Q: The target is the BolA family iron metabolism protein IbaG: METNEIKDVLMQALALDEVHVTGDGSHFQAIVVGELFAGMSRVKKQQTVYAPLMEYIADNRIHALSIKAYTPEEWQRDRKLNGF

The starting minibinder is: GLVFEKGNIRVEFEEIEENKFRVTSILDGEEKTFDLTFDPSLFKESEEPQFQAIIYNFNGGRFLMIDMKVVLKDGRIEILSAEFFELSSSSNQ

This is the structural model for those sequences.
Amino acid sequence: METNEIKDVLMQALALDEVHVTGDGSHFQAIVVGELFAGMSRVKKQQTVYAPLMEYIADNRIHALSIKAYTPEEWQRDRKLNGF
Amino acid sequence: GLVFEKGNIRVEFEEIEENKFRVTSILDGEEKTFDLTFDPSLFKESEEPQFQAIIYNFNGGRFLMIDMKVVLKDGRIEILSAEFFELSSSSNQ
């Protein structure tokens, strides 16, 4: 599966401001940014992100997925530190 | 290597290269191994713990989520602890 395909699925399924996906075609890392994460626990944020991708995890188009989820406010701080 | 256990799930991390870990998960006598690479540019250099989850298909329809507590020091990821969750693929969560 391509990184842009994962990005498109997430953007279609969730109200996100930004999605950044990297990976090697098997293992992927996703940074997702959206107001919907405000007030969510860490586990709830993770569940929210992997739910639209579960089909691809189930059929091994995604072997492993690492997730970092941010509100826009949280991301503005981390974006500057990481040079985004 | 680090070993973490909860209930019937055992997960072992072995650093095989800088910031690359071989992850072995054991559930009900079955074993799955894969490699996990951390990108240090996605973490802050800090004594403060940071979290990253990884979700994967353990075997046909059994999914595991590992919620890892890590620190980044001197460009190197150290895994402090991990929590494990078996996830359901059904509509009855």
């Amino acid at each position: 599966m391509e990184t842009n395909e994962i990005k498109d699925v997430l953007m279609q399924a969730l109200a996100l401001d930004e999605v950044h996906v990297t990976g090697d075609g098997s293992h992927f890392q996703a940074i997702v940014v959206g107001e919907l994460f405000a007030g969510m626990s860490r586990v709830k944020k993770q569940q929210t992100v992997y739910a639209p991708l579960m089909e691809y995890i189930a059929d091994n188009r995604i072997h492993a997925l690492s997730i970092k989820a941010y509100t826009p406010e949280e991301w503005q701080r981390d974006r500057k530190l990481n040079g985004f | 290597g680090l070993v973490f256990e909860k209930g019937n799930i055992r997960v072992e991390f072995e650093e095989i290269e800088e910031n690359k870990f071989r992850v072995t998960s054991i559930l009900d006598g079955e074993e799955k191994t894969f490699d996990l690479t951390f990108d240090p540019s996605l973490f802050k250099e800090s004594e403060e713990p940071q979290f990253q989850a990884i979700i994967y298909n353990f075997n046909g329809g059994r999914f595991l989520m590992i919620d890892m507590k890590v620190v980044l020091k001197d460009g190197r990821i150290e895994i402090l602890s991990a929590e494990f969750f078996e996830l359901s693929s059904s509509s009855n969560q």

How does it sit?

A: Every structure and binding change here is computed, with none confirmed by measurement. The binder's fifth strand pairs with a target strand, Ala53 and Ile55 making backbone hydrogen bonds to target Ile67 and Leu65. Its sixth and seventh strands rest against the target's helices.

Q: How would you categorise mutating binder phenylalanine 51 to glutamate and phenylalanine 63 to serine?

A: Affinity-neutral, by prediction. Glu51 adds a salt bridge to target Arg42, while Ser63 trades packing on target Met54, Ile57 and Ala58 for a hydrogen bond to target Tyr50. Gains and losses may cancel.

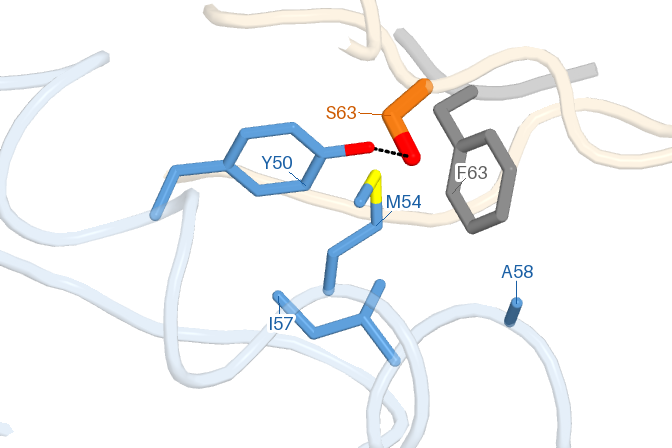
Phenylalanine 63 to serine, old side chain gray and new orange, with target Tyr50, Met54, Ile57 and Ala58 in blue. These views use one predicted model apiece and draw its polar contacts as dashes; the discussion ignores those that don't recur across predictions.

Q: Your verdict on isoleucine 54 to valine with aspartate 67 to tyrosine?

A: Far looser, as modelled, with no reliable placement. Losing Asp67's salt bridge to target Arg42 and hydrogen bond to target Gln46 is a plausible cause, though neither mutation is isolated.

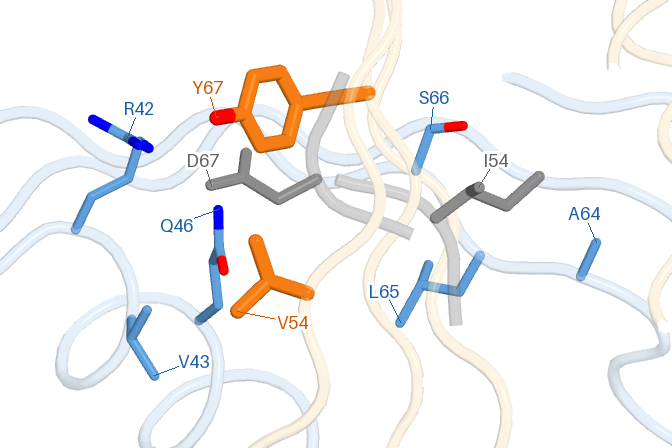
Isoleucine 54 to valine and aspartate 67 to tyrosine, overlaid on the parent's pose by target Arg42, Gln46 and Ala64.

Q: Is phenylalanine 63 to isoleucine with leucine 87 to tyrosine worth synthesizing for tighter binding?

A: Probably not; predicted binding is about unchanged. Ile63 covers the same hydrophobic patch, and Tyr87 hydrogen-bonds to target Tyr50 without evident benefit.

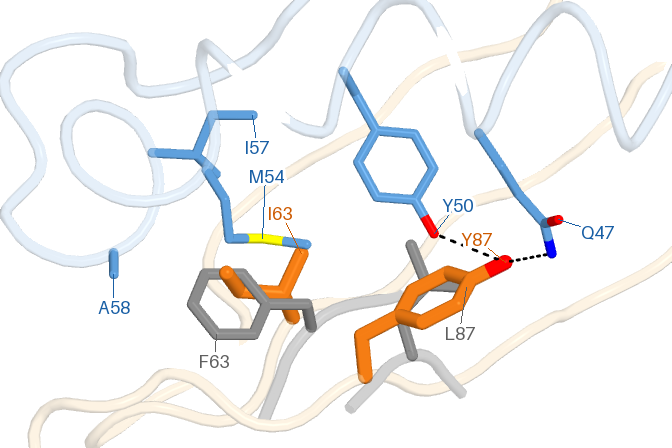
Phenylalanine 63 to isoleucine and leucine 87 to tyrosine, near target Tyr50 and Met54.

Q: Should I expect leucine 36 to threonine and lysine 44 to leucine to change binding?

A: Expect them to leave it intact. Position 36 loses only a glancing contact with target Ser66, and Leu44 rests on target Leu81 as the lysine does.

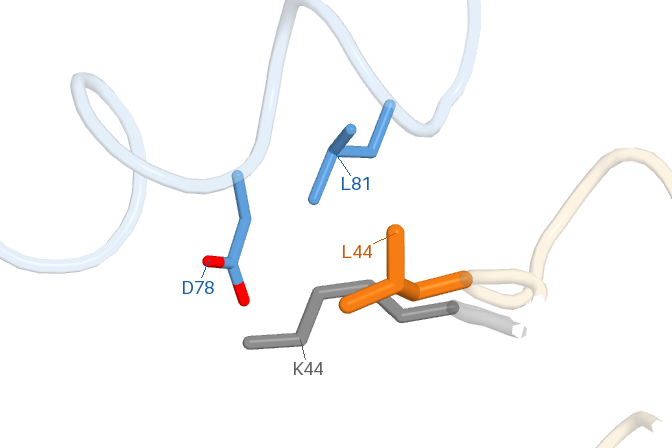
Lysine 44 to leucine, beside target Asp78 and Leu81.

Q: Lysine 44 to arginine with alanine 53 to threonine: keep or toss?

A: Either; computed binding is similar, so the parent sequence stays. Arg44 forms a salt bridge with target Asp78 but approaches the target's positive Arg77. Thr53 preserves the strand pairing, while Asp67 loses its hydrogen bond to target Gln46.

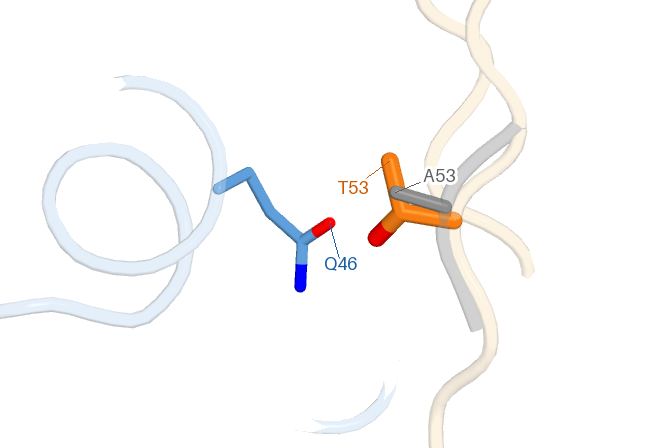
Alanine 53 to threonine, beside target Gln46.

Q: Which category fits aspartate 35 to tyrosine with phenylalanine 51 to tyrosine?

A: Affinity-neutral in the prediction. Position 35 loses its backbone hydrogen bond to target His27, and Tyr51 lies against target Arg42 like the original ring.

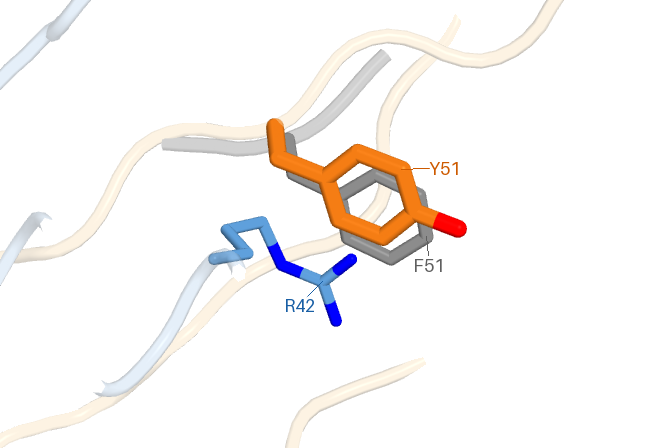
Phenylalanine 51 to tyrosine, beside target Arg42.

Q: Isoleucine 54 to tryptophan and aspartate 67 to glutamate: tighter, looser or the same?

A: Predicted looser. The binder sits differently, with position 54 moving from target Ala64 to target Val43. Glu67 retains the bonds to target Arg42 and Gln46, so tryptophan's bulk may be the problem.

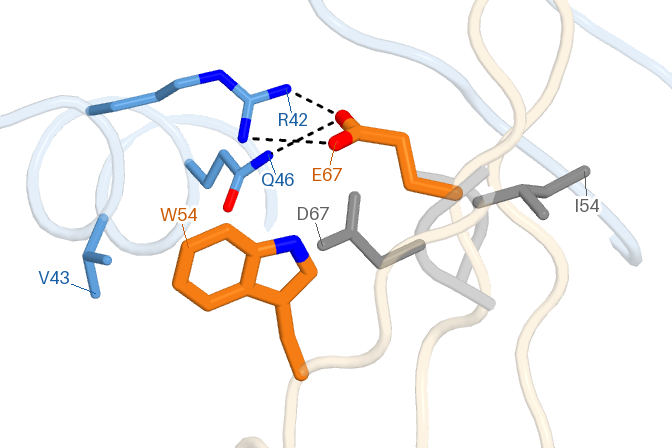
Isoleucine 54 to tryptophan and aspartate 67 to glutamate, with the parent overlaid on the new pose by target Arg42, Val43 and Gln46.

Q: Is a variant with phenylalanine 51 to tyrosine and leucine 87 to valine worth making?

A: Likely yes; predicted binding improves, and it becomes the parent sequence. Tyr51 still meets target Arg42 and Val87 still meets target Tyr50, so the contacts don't explain the gain.

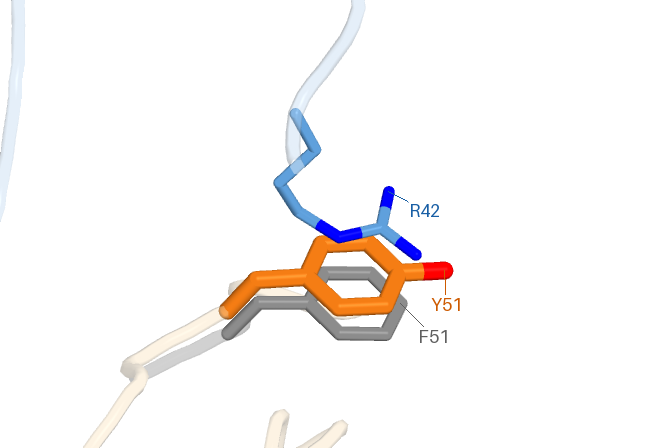
Phenylalanine 51 to tyrosine, against target Arg42.

Q: Would asparagine 57 to tyrosine and valine 87 to tyrosine alter binding?

A: Yes, for the worse, as modelled. Tyr57 replaces a hydrogen bond to the backbone of target Ala58 with packing, and Tyr87 leaves target Tyr50 for target Gln47. Either loss could matter.

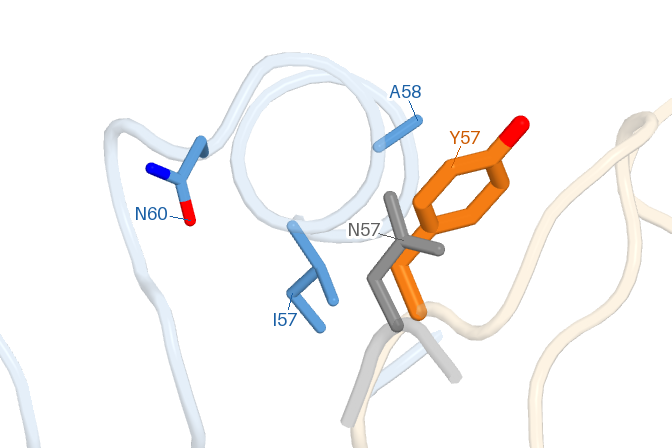
Asparagine 57 to tyrosine, near target Ile57, Ala58 and Asn60.

Q: Keep or toss alanine 53 to glutamine with asparagine 57 to lysine?

A: Toss; predicted binding worsens. Both positions keep their hydrogen bonds to the target backbone, and Lys57 adds one to target Asn60. Ile54 slips off target Ala64, but the contacts offer no clear explanation.

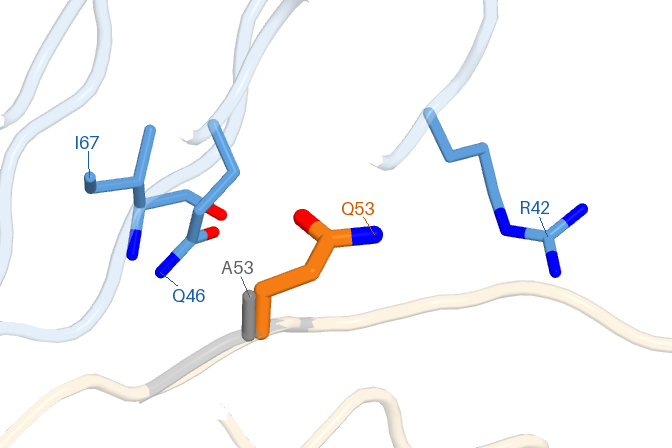
Alanine 53 to glutamine, near target Arg42, Gln46 and Ile67.

Q: How do you class isoleucine 55 to leucine with tyrosine 56 to alanine?

A: Strongly affinity-reducing, by prediction, and no dependable pose emerges. In the parent sequence, Ile55 nestles among target Tyr50, Ile57 and Leu65, while Tyr56 covers target Ala64. Altered branching and a missing ring may undermine the paired strand.

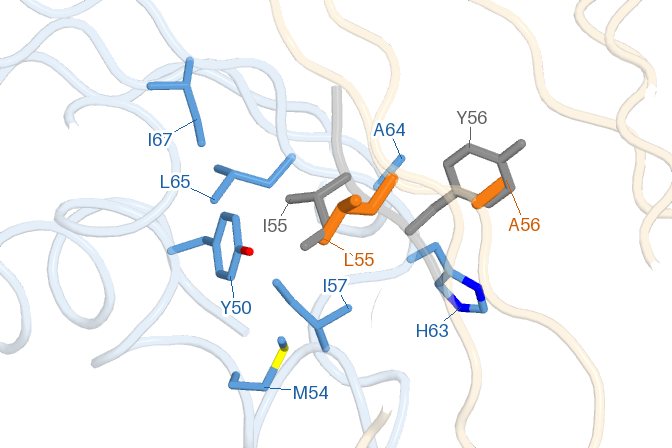
Isoleucine 55 to leucine and tyrosine 56 to alanine, overlaid on the parent's pose by target Tyr50, Ala64 and Leu65.

Q: What is the verdict on tyrosine 51 to valine and aspartate 67 to threonine?

A: Much looser in the prediction, with no trustworthy placement. Both original residues engage target Arg42, so removing the ring and the negative charge together probably leaves it poorly partnered.

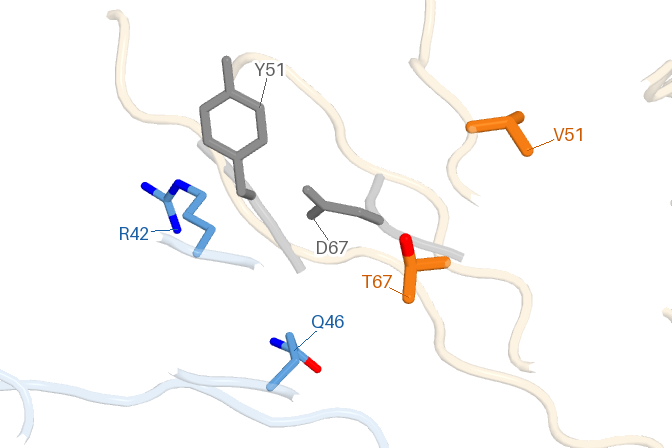
Tyrosine 51 to valine and aspartate 67 to threonine, with target Arg42 and Gln46.

Q: Does isoleucine 55 to methionine with tyrosine 56 to phenylalanine merit synthesis?

A: Probably not; modelled binding is similar. Met55 preserves the strand pairing and packs against target Tyr50, Met54 and Ile57. Phe56 still covers target Ala64, suggesting the hydroxyl is dispensable.

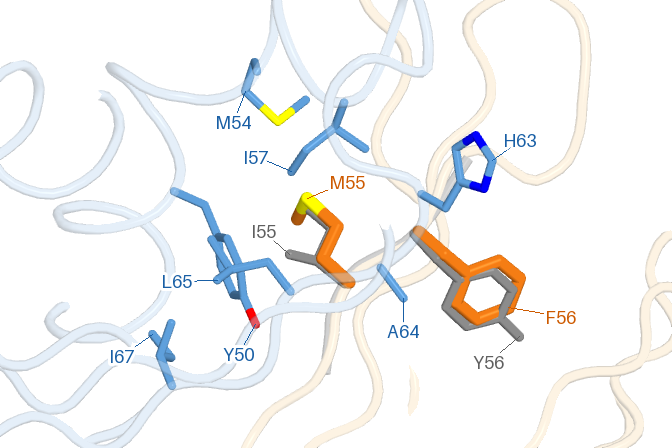
Isoleucine 55 to methionine and tyrosine 56 to phenylalanine, near target Tyr50, Met54 and Ala64.

Q: Should leucine 36 to methionine and phenylalanine 85 to tyrosine shift binding?

A: They are predicted to leave it intact. Met36 finds no lasting partner, and either ring at 85 leans on target Val43.

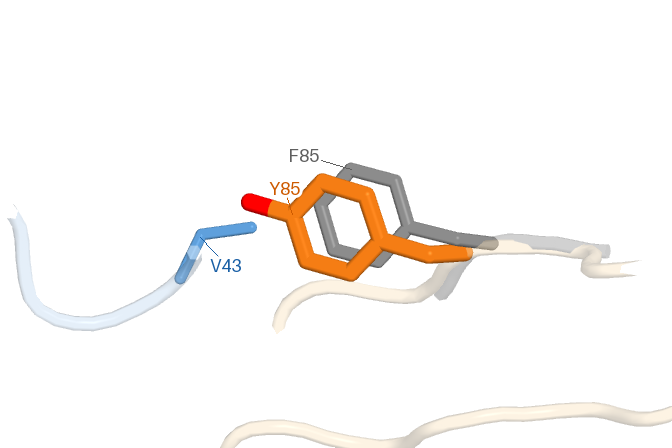
Phenylalanine 85 to tyrosine, beside target Val43.

Q: Isoleucine 54 to threonine with phenylalanine 85 to tyrosine: keep or toss?

A: Keep; computed binding improves, making this the parent sequence. Thr54 exchanges packing on target Ala64 for a hydrogen bond to target Ser66, while Tyr85 stays on target Val43. Since Tyr85 also appears in the preceding neutral variant, the small polar threonine is the likelier contributor.

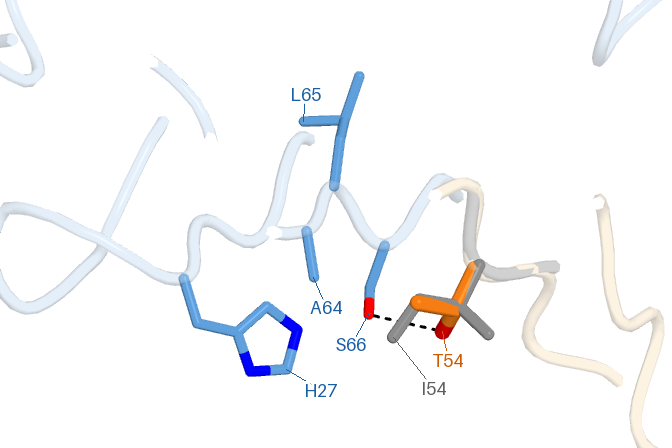
Isoleucine 54 to threonine, near target Ala64 and Ser66.

Q: How would you categorise threonine 37 to isoleucine with phenylalanine 84 to leucine?

A: Affinity-enhancing, as predicted, and both join the parent sequence. Ile37 gains a backbone hydrogen bond to target Gln29, and Lys44 gains one to target Asn82. Binder position 84 has no stable target contact before or after, so the effect may involve subtle repositioning.

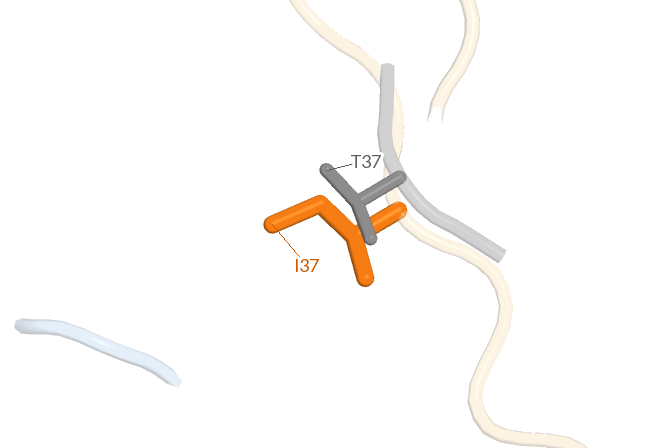
Threonine 37 to isoleucine, with no target residue near enough to draw.

Q: Tighter, looser or the same for leucine 42 to lysine and phenylalanine 63 to tryptophan?

A: Looser, by prediction. Lys42 gains a backbone hydrogen bond to target Lys68 but loses target Phe84, while Trp63 loses target Ile57. Poorer hydrophobic packing may be responsible, along with Lys44's lost bond to target Asn82.

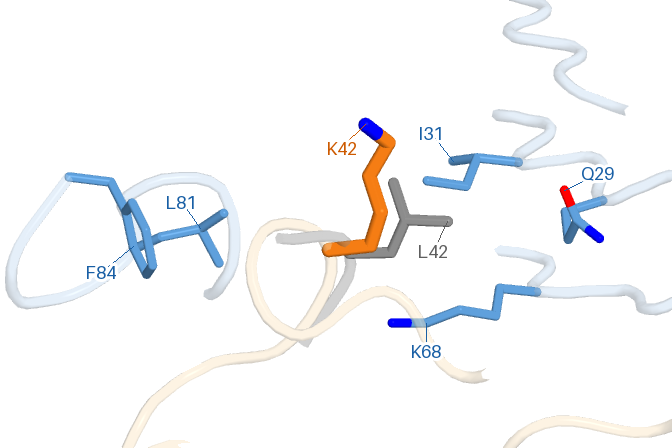
Leucine 42 to lysine, near target Ile31, Lys68 and Phe84.

Q: Is phenylalanine 43 to leucine with glutamate 45 to aspartate worth synthesizing?

A: No, it is expected to bind worse. Phe43 lies against target Lys68, which Leu43 only grazes, and Asp45 merely brushes target Leu81 and Asn82. Losing the ring's broad surface seems the likelier cause.

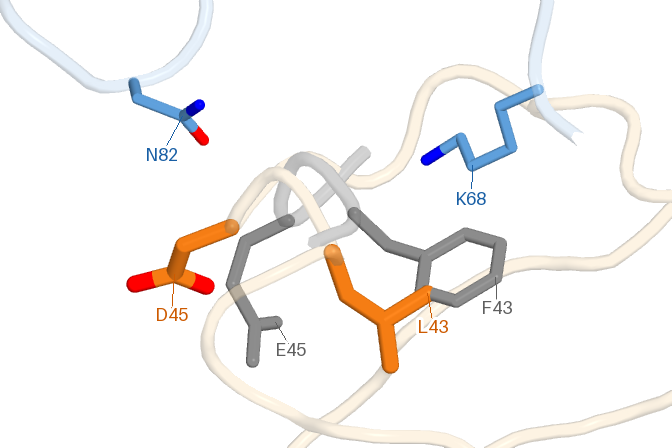
Phenylalanine 43 to leucine and glutamate 45 to aspartate, near target Lys68 and Asn82.

Q: Which design comes out best?

A: The one carrying Ile37, Tyr51, Thr54, Leu84, Tyr85 and Val87, predicted to bind far better than the start, with a confidently modelled interface: GLVFEKGNIRVEFEEIEENKFRVTSILDGEEKTFDLIFDPSLFKESEEPQYQATIYNFNGGRFLMIDMKVVLKDGRIEILSAELYEVSSSSNQ

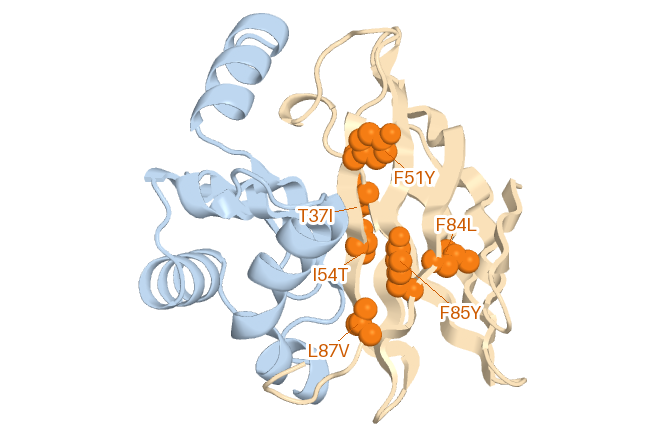
The final complex, target pale blue and binder pale orange, with mutated side chains as orange spheres.

Q: What does this target want from a binder?

A: The predictions favor strand pairing through binder positions 53 and 55, with threonine at 54 for target Ser66, isoleucine or methionine at 55, a ring at 56 and asparagine at 57. Against the helices, they favor an aromatic 51 and acidic 67 around target Arg42, phenylalanine or isoleucine at 63, a ring at 85 and valine at 87. At the edges, they favor Ile37, which arrives together with Leu84, and hydrophobic Leu42 and Phe43.

They argue against removing the acid at 67, stripping the ring from 43 or 56, placing large residues at 54 or 57, and adding charge at 42. Because the mutations come in pairs, each single-position preference remains an inference.